User: The target is an antibiotic biosynthesis monooxygenase from Ktedonobacteria: MMQRNDNEVTEDKVTLPPVVLINVFEVPIEKGSAFVEWWKQSSEALKKEAGFIDAKLHRSLQPGARFQFINIAHWETAESLELARTKNQEVLQSLTPGRGTPALYEITAQY

The starting design is a 63-residue minibinder: SPISPEEARKAKARMAQLASAARNGGDLTPDQRRRIELSFRILASILRAPGFDAPPESLLEPN

Structure prediction before any mutation:
């Protein structure tokens, strides 16, 4: 309950932890480079939007993995993510070399 | 800051797309349907907060 400083304006504004978007992608092995380029182009639009925190594309290290890539992104709120995706729908709906299965998560524990 | 009229139009158009997917997605898993419905409801909330009309939730249901 105790404030650190009555004059401090930088009180934490986090009422909820960030939301996590995890998108698992089935991508044929031979299309990996084209998929990474598609992801980079899509991310250029999204990273400029209010509420964007970060995004990292991960390539599987396991031979023959069904999900060659997994994107993990953090957004301040589900609302900011949904508005950002809506504003950039044309770029996000461009032809992708793979199939994504997205879902939203919250951080429930961390170390 | 509040969403623009253009952003509101895009949100409404996306809500219509999501509703169509929910009605016409005979092969949707329960998780896929829940994701569509969540996105729809988040966009409705975004529209209603500054006072825009939002498409009704009944659009998620078949006729």
């Amino acid at each position: 309950m105790m404030q650190r400083n009555d004059n401090e304006v930088t009180e934490d504004k986090v009422t909820l932890p960030p939301v996590v978007l995890i998108n698992v992608f089935e991508v044929p092995i031979e299309k990996g480079s084209a998929f990474v380029e598609w992801w980079k182009q899509s991310s250029e639009a999204l990273k400029k939007e209010a509420g964007f925190i970060d995004a990292k594309l991960h390539r599987s290290l396991q031979p023959g993995a069904r999900f060659q890539f997994i994107n993990i992104a953090h957004w301040e709120t589900a609302e900011s993510l949904e508005l950002a995706r809506t504003k950039n729908q044309e770029v996000l709906q461009s032809l992708t070399p793979g199939r994504g299965t997205p879902a939203l998560y919250e951080i429930t524990a961390q170390y | 800051s509040p969403i623009s009229p253009e952003e509101a139009r895009k949100a409404k158009a996306r809500m219509a797309q999501l509703a169509s997917a929910a009605r016409n997605g005979g092969d949707l898993t329960p998780d896929q349907r829940r994701r569509i419905e969540l996105s729809f409801r988040i966009l409705a909330s975004i529209l209603r907060a500054p006072g825009f009309d939002a498409p009704p939730e009944s659009l998620l249901e078949p006729n």

How does it sit?

Reply: Its second helix lays I42, L43 and I46 against a target helix bearing A78, E79 and E82, while S39 hydrogen-bonds to E82 and R35 meets target P102. From the first helix, E7 forms a salt bridge with target K87, R14 rests on target T86 near the like-charged R85, and Q17 hydrogen-bonds to target Q89. Loop residue I3 touches target L83. All structures and outcomes here are computed, with none confirmed by experiment.

User: What do E7K, Q17L and S39A do together?

Reply: The design underperforms the start in silico, with no reliable pose. The swaps remove the groups that bond to target K87, Q89 and E82, and any of those losses could matter.

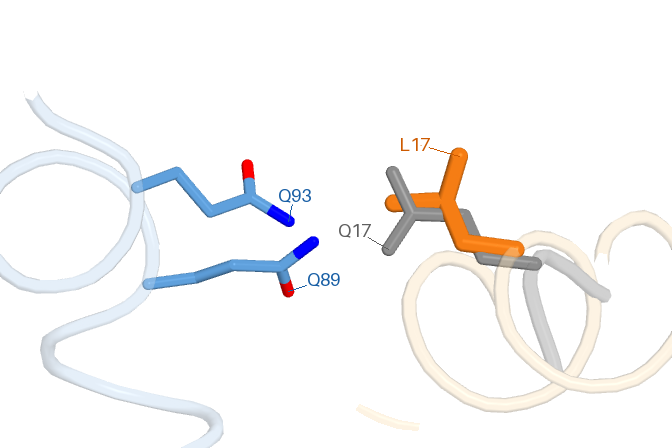
Q17L overlaid on the earlier pose near Q89 and Q93, with the old side chain gray, the new orange and target residues blue. Only one of the repeated predictions is pictured each time, with dashes for its possible hydrogen bonds; only those that persist from model to model count as bonds in the text.

User: And K10P, A11Y and L43Q?

Reply: Predicted affinity decreases, and the placement is uncertain. K10 and A11 only graze target T86, while L43 lies against target E82. Proline may disrupt the helix, though the effects are inseparable.

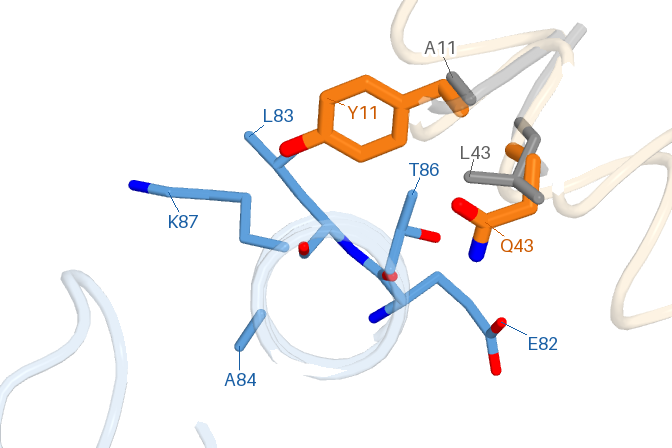
L43Q and A11Y on the earlier pose, near target E82, L83, T86 and K87.

User: What about S39G with I46F?

Reply: This design is predicted to bind worse and has no clear pose. Glycine lacks the hydroxyl that reaches target E82, and phenylalanine may fit poorly against target E79.

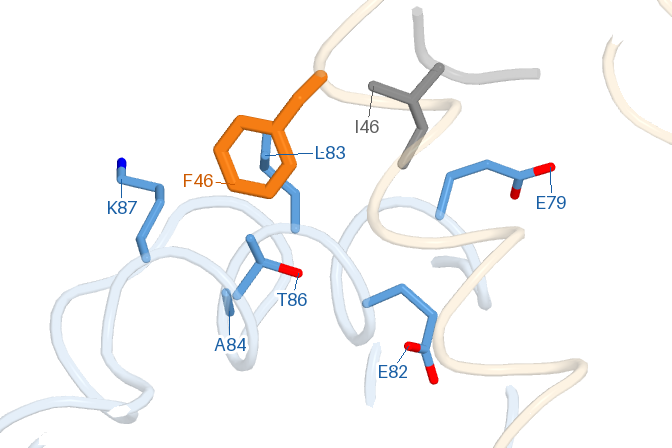
I46F on the earlier pose, near target E79, E82 and L83.

User: Q17E?

Reply: It outperforms the start in silico and becomes the incumbent, the design that further swaps build on. Glutamate keeps the hydrogen bond to target Q89, and its charge may make it a stronger acceptor.

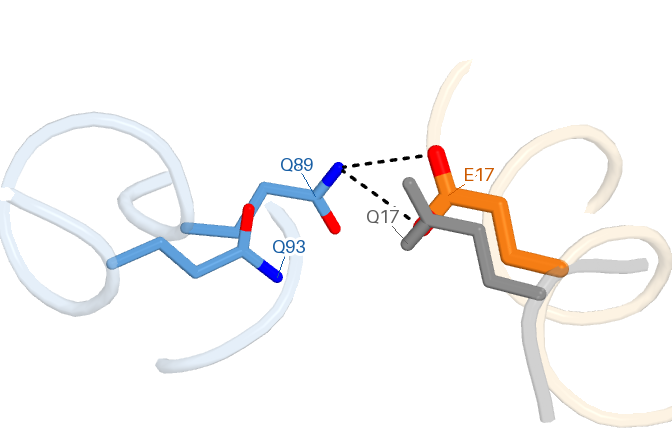
Q17E beside target Q89 and Q93.

User: I3Y with R35K?

Reply: The pair is predicted to be strongly deleterious, leaving no dependable pose. In the incumbent, I3 and R35 merely brush target L83 and P102, so the contacts don't explain the drop.

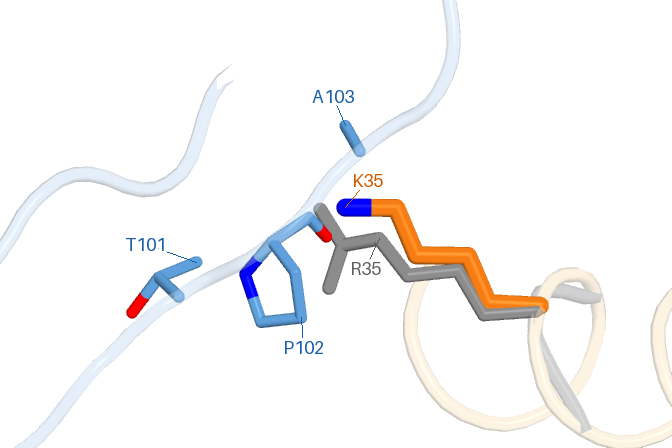
R35K on the earlier pose, near target T101, P102 and A103.

User: How does L38F fare?

Reply: It is predicted to boost binding and is kept. Leucine hardly reaches L104 on a target strand, whereas phenylalanine settles against it. The larger ring probably buries more hydrophobic surface.

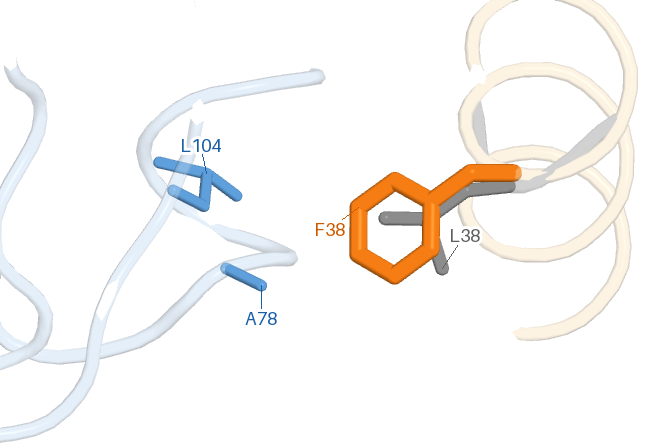
L38F beside target A78 and L104.

User: A11V with E61R?

Reply: Predicted affinity increases, and both join the incumbent. Alanine skims target T86, and valine also skims L83, perhaps adding a little nonpolar contact. Position 61 has no lasting contact before or after, but neither swap can be credited alone.

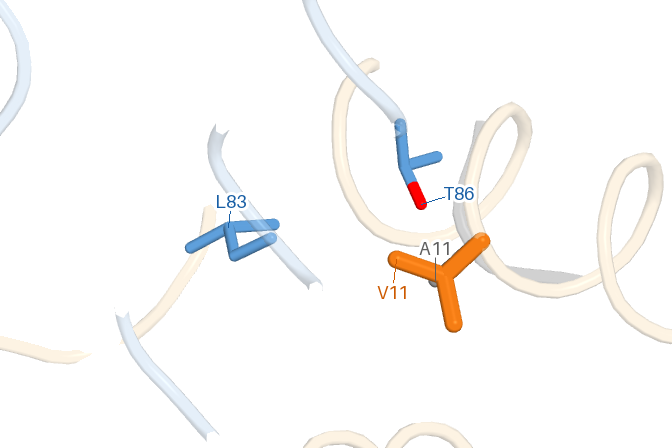
A11V beside target L83 and T86.

User: What does P2K do?

Reply: It is predicted to diminish binding. Neither residue steadily touches the target, and binder F38 even gains contact with target A78, so the contacts leave this unexplained.

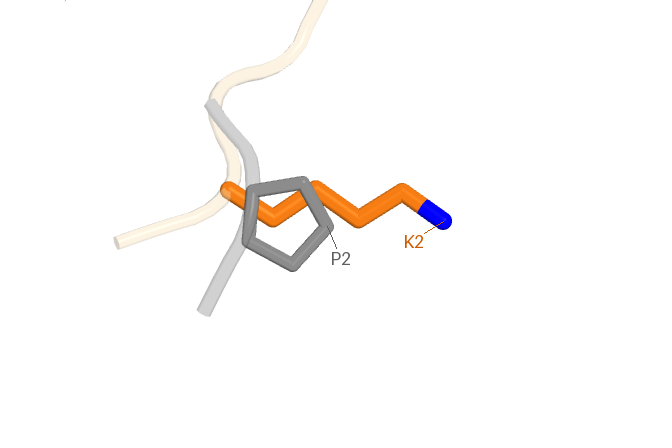
P2K, with no target residue close enough to draw.

User: E7Q?

Reply: Predicted affinity decreases sharply, and the pose becomes unreliable. Neutral glutamine cannot keep the salt bridge to target K87, which this incumbent may depend on.

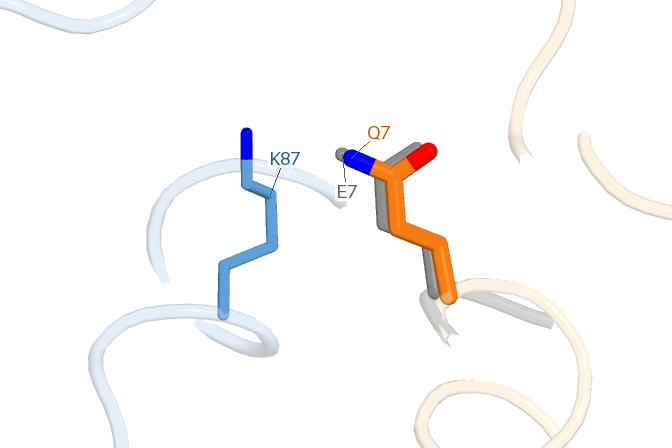
E7Q on the earlier pose, near target K87.

User: How about I42W and I46Y?

Reply: The design is predicted to bind far worse, with no trustworthy placement. I42 nestles among target A78, E79 and E82, and I46 against E79 and L83. Large aromatics plausibly crowd the meeting helices.

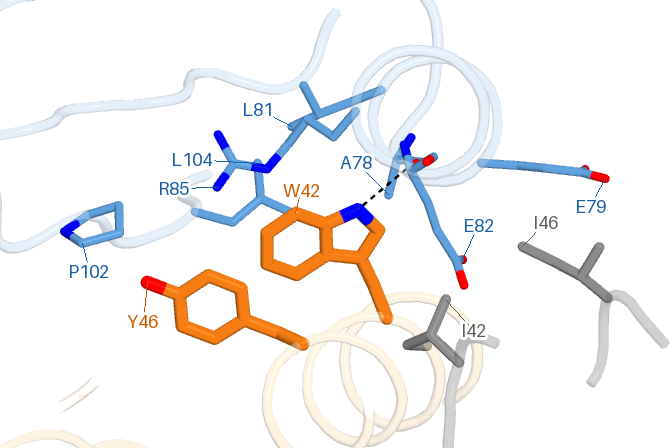
I42W and I46Y near target A78, E79, E82 and L104.

User: P50A?

Reply: That swap is predicted to be about neutral, so the incumbent stays. This loop position makes no stable target contact with either side chain.

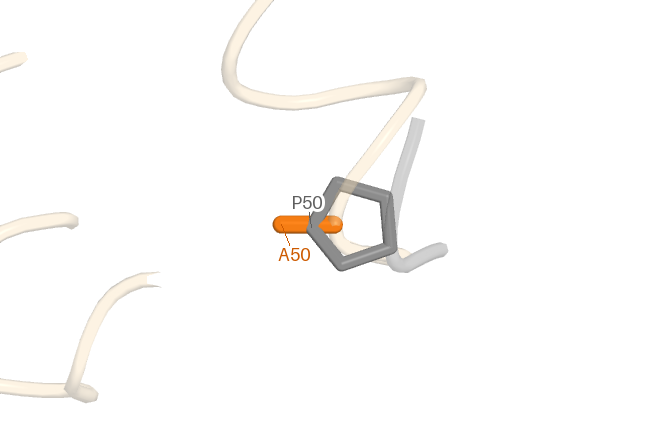
P50A, with no target residue near enough to show.

User: What happens with E7Q, P30D and R35A?

Reply: Together they are predicted to be beneficial, and all are carried forward. Q7 loses the bridge to target K87, and position 30 remains without steady contact. However, A35 sits against target P102, which arginine only grazes, and binder Q32 gains packing and a hydrogen bond with target T101. A closer fit along this strand may make the bridge dispensable.

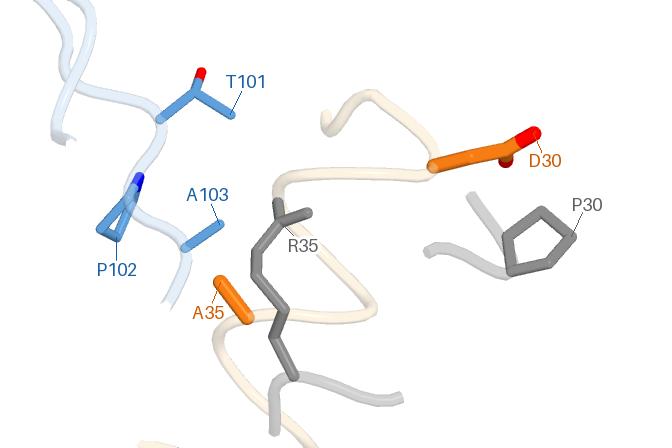
R35A and P30D, with target T101, P102 and A103.

User: Q32A, A35H and I46E?

Reply: This design underperforms badly in silico and lacks a clear pose. Alanine cannot keep Q32's bond to target T101, histidine may crowd target P102, and glutamate may repel target E79.

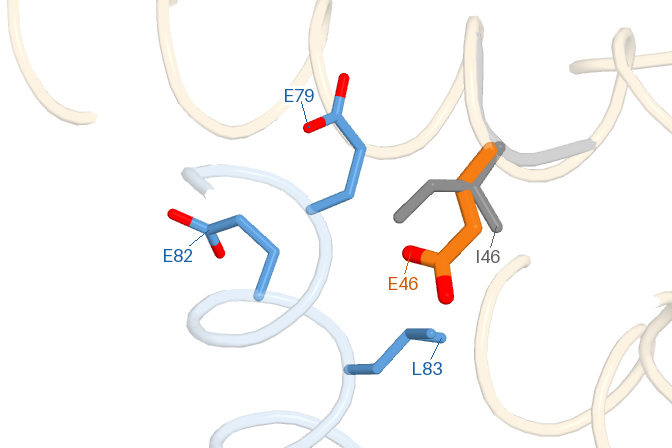
I46E on the earlier pose, near target E79, E82 and L83.

User: R14Y with L43F?

Reply: They are predicted to diminish binding greatly, leaving the placement unresolved. R14 leans on target T86 and L43 on target E82, where rigid rings may not fit.

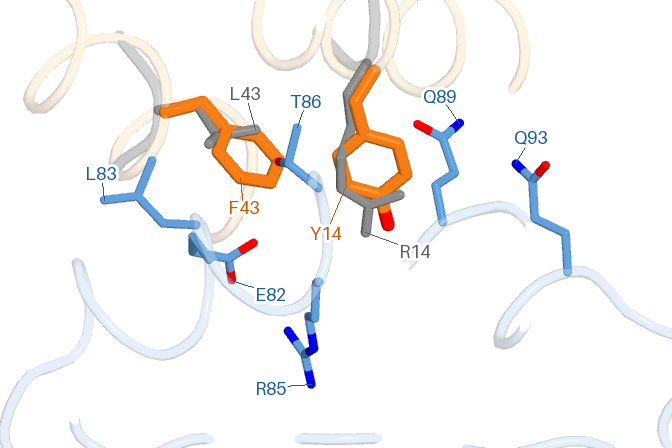
R14Y and L43F on the earlier pose, near target E82, R85 and T86.

User: And I42E with I46F?

Reply: Predicted affinity falls steeply, and no convincing pose emerges. Glutamate would replace nonpolar packing with a negative charge beside target E79 and E82, although phenylalanine's bulk could also contribute.

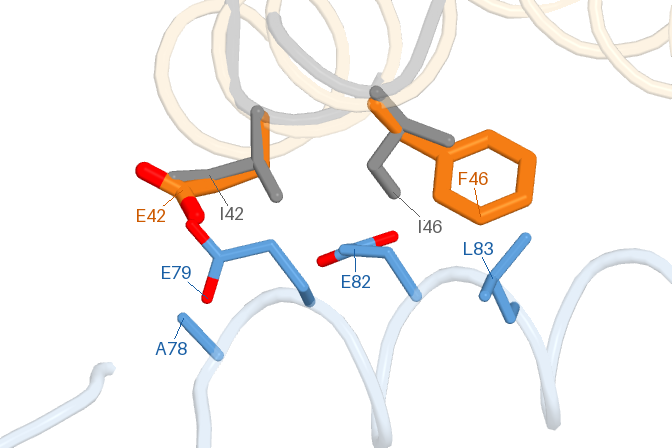
I42E and I46F on the earlier pose, near target A78, E79, E82 and L83.

User: What about A35R alone?

Reply: It is predicted to be strongly deleterious, with no reliable pose. This reversal isolates position 35 and shows that alanine matters in the incumbent, probably because a small side chain lets the helix approach target P102.

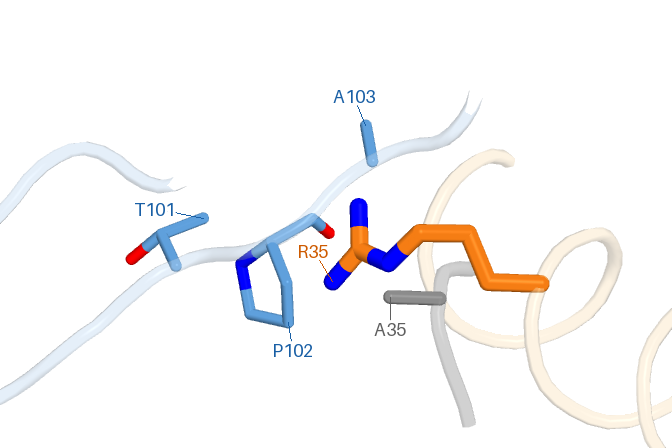
A35R beside target T101, P102 and A103.

User: A35Y, I42L and I46V?

Reply: The design is predicted to bind much worse, and its pose is uncertain. Tyrosine may be too large beside target P102. The milder swaps could also disturb packing around target E79, but their share is unknown.

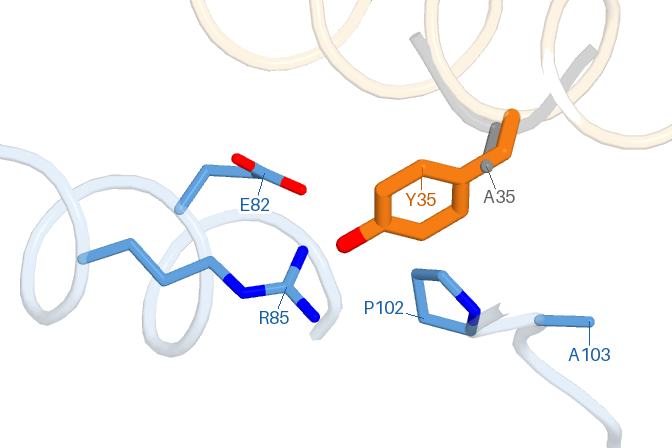
A35Y on the earlier pose, near target E82, R85 and P102.

User: L43H?

Reply: It underperforms by a wide margin in silico, without a settled pose. Leucine lies against target E82, presumably along its nonpolar stem, which a flat, polar ring may match poorly.

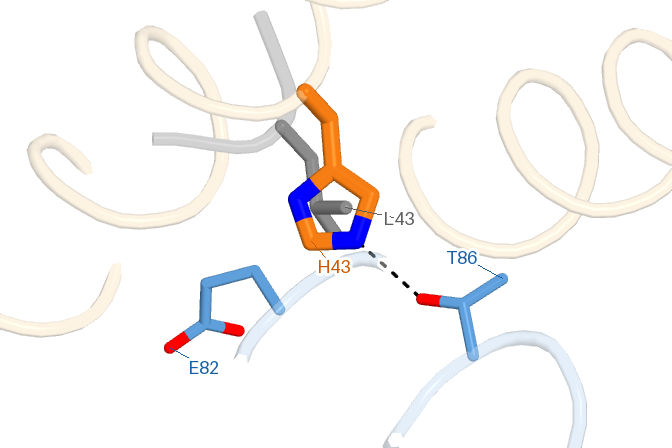
L43H beside target E82 and T86.

User: P2K, A35R and L59E?

Reply: Predicted affinity decreases greatly, and the placement is again doubtful. P2 and L59 have no steady target contact, while A35 rests on target P102. A35R causes a large drop by itself, so it may suffice here.

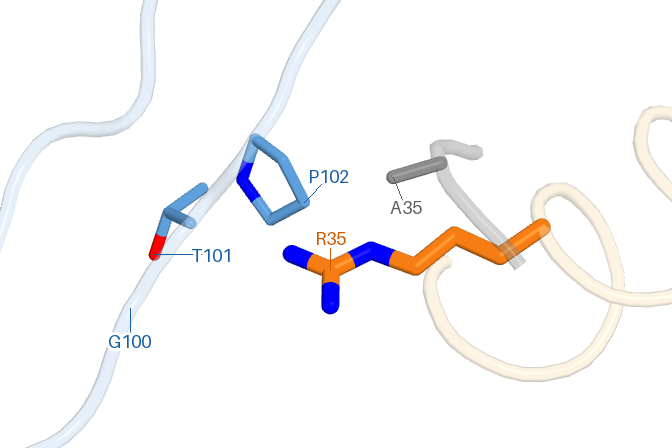
A35R beside target G100, T101 and P102.

User: Which design comes out best overall?

Reply: The incumbent carrying E7Q, A11V, Q17E, P30D, R35A, L38F and E61R: SPISPEQARKVKARMAELASAARNGGDLTDDQRRAIEFSFRILASILRAPGFDAPPESLLRPN

It is predicted to bind far better than the start, with a confidently modelled interface.

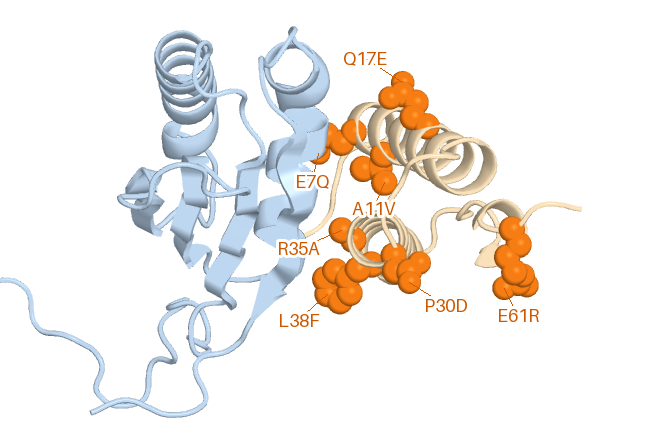
The final complex, with the target pale blue, the binder pale orange and side chains that differ from the start as orange spheres.

User: So what does this target want from a binder?

Reply: The predictions favor aliphatic side chains at binder positions 42, 43 and 46, against target A78, E79, E82 and L83, even though that patch is acidic. Along the target strand, they favor a small alanine at 35 against P102 and phenylalanine at 38 against L104.

Polar contacts surround this core in the final model: binder E17 with target Q89 and Q93, Q32 with T101, S39 with E82, and a salt bridge from D27 to R99. Binder I3 and R14 add packing against target L83 and T86. The bridge to target K87 appears expendable only in the company of P30D and R35A.

The clearest things to avoid are arginine at 35, histidine at 43 and, less severely, lysine at 2. The predictions also disfavor rings at 35 and aromatic or acidic residues at 42 and 46, though that evidence comes only from combined swaps.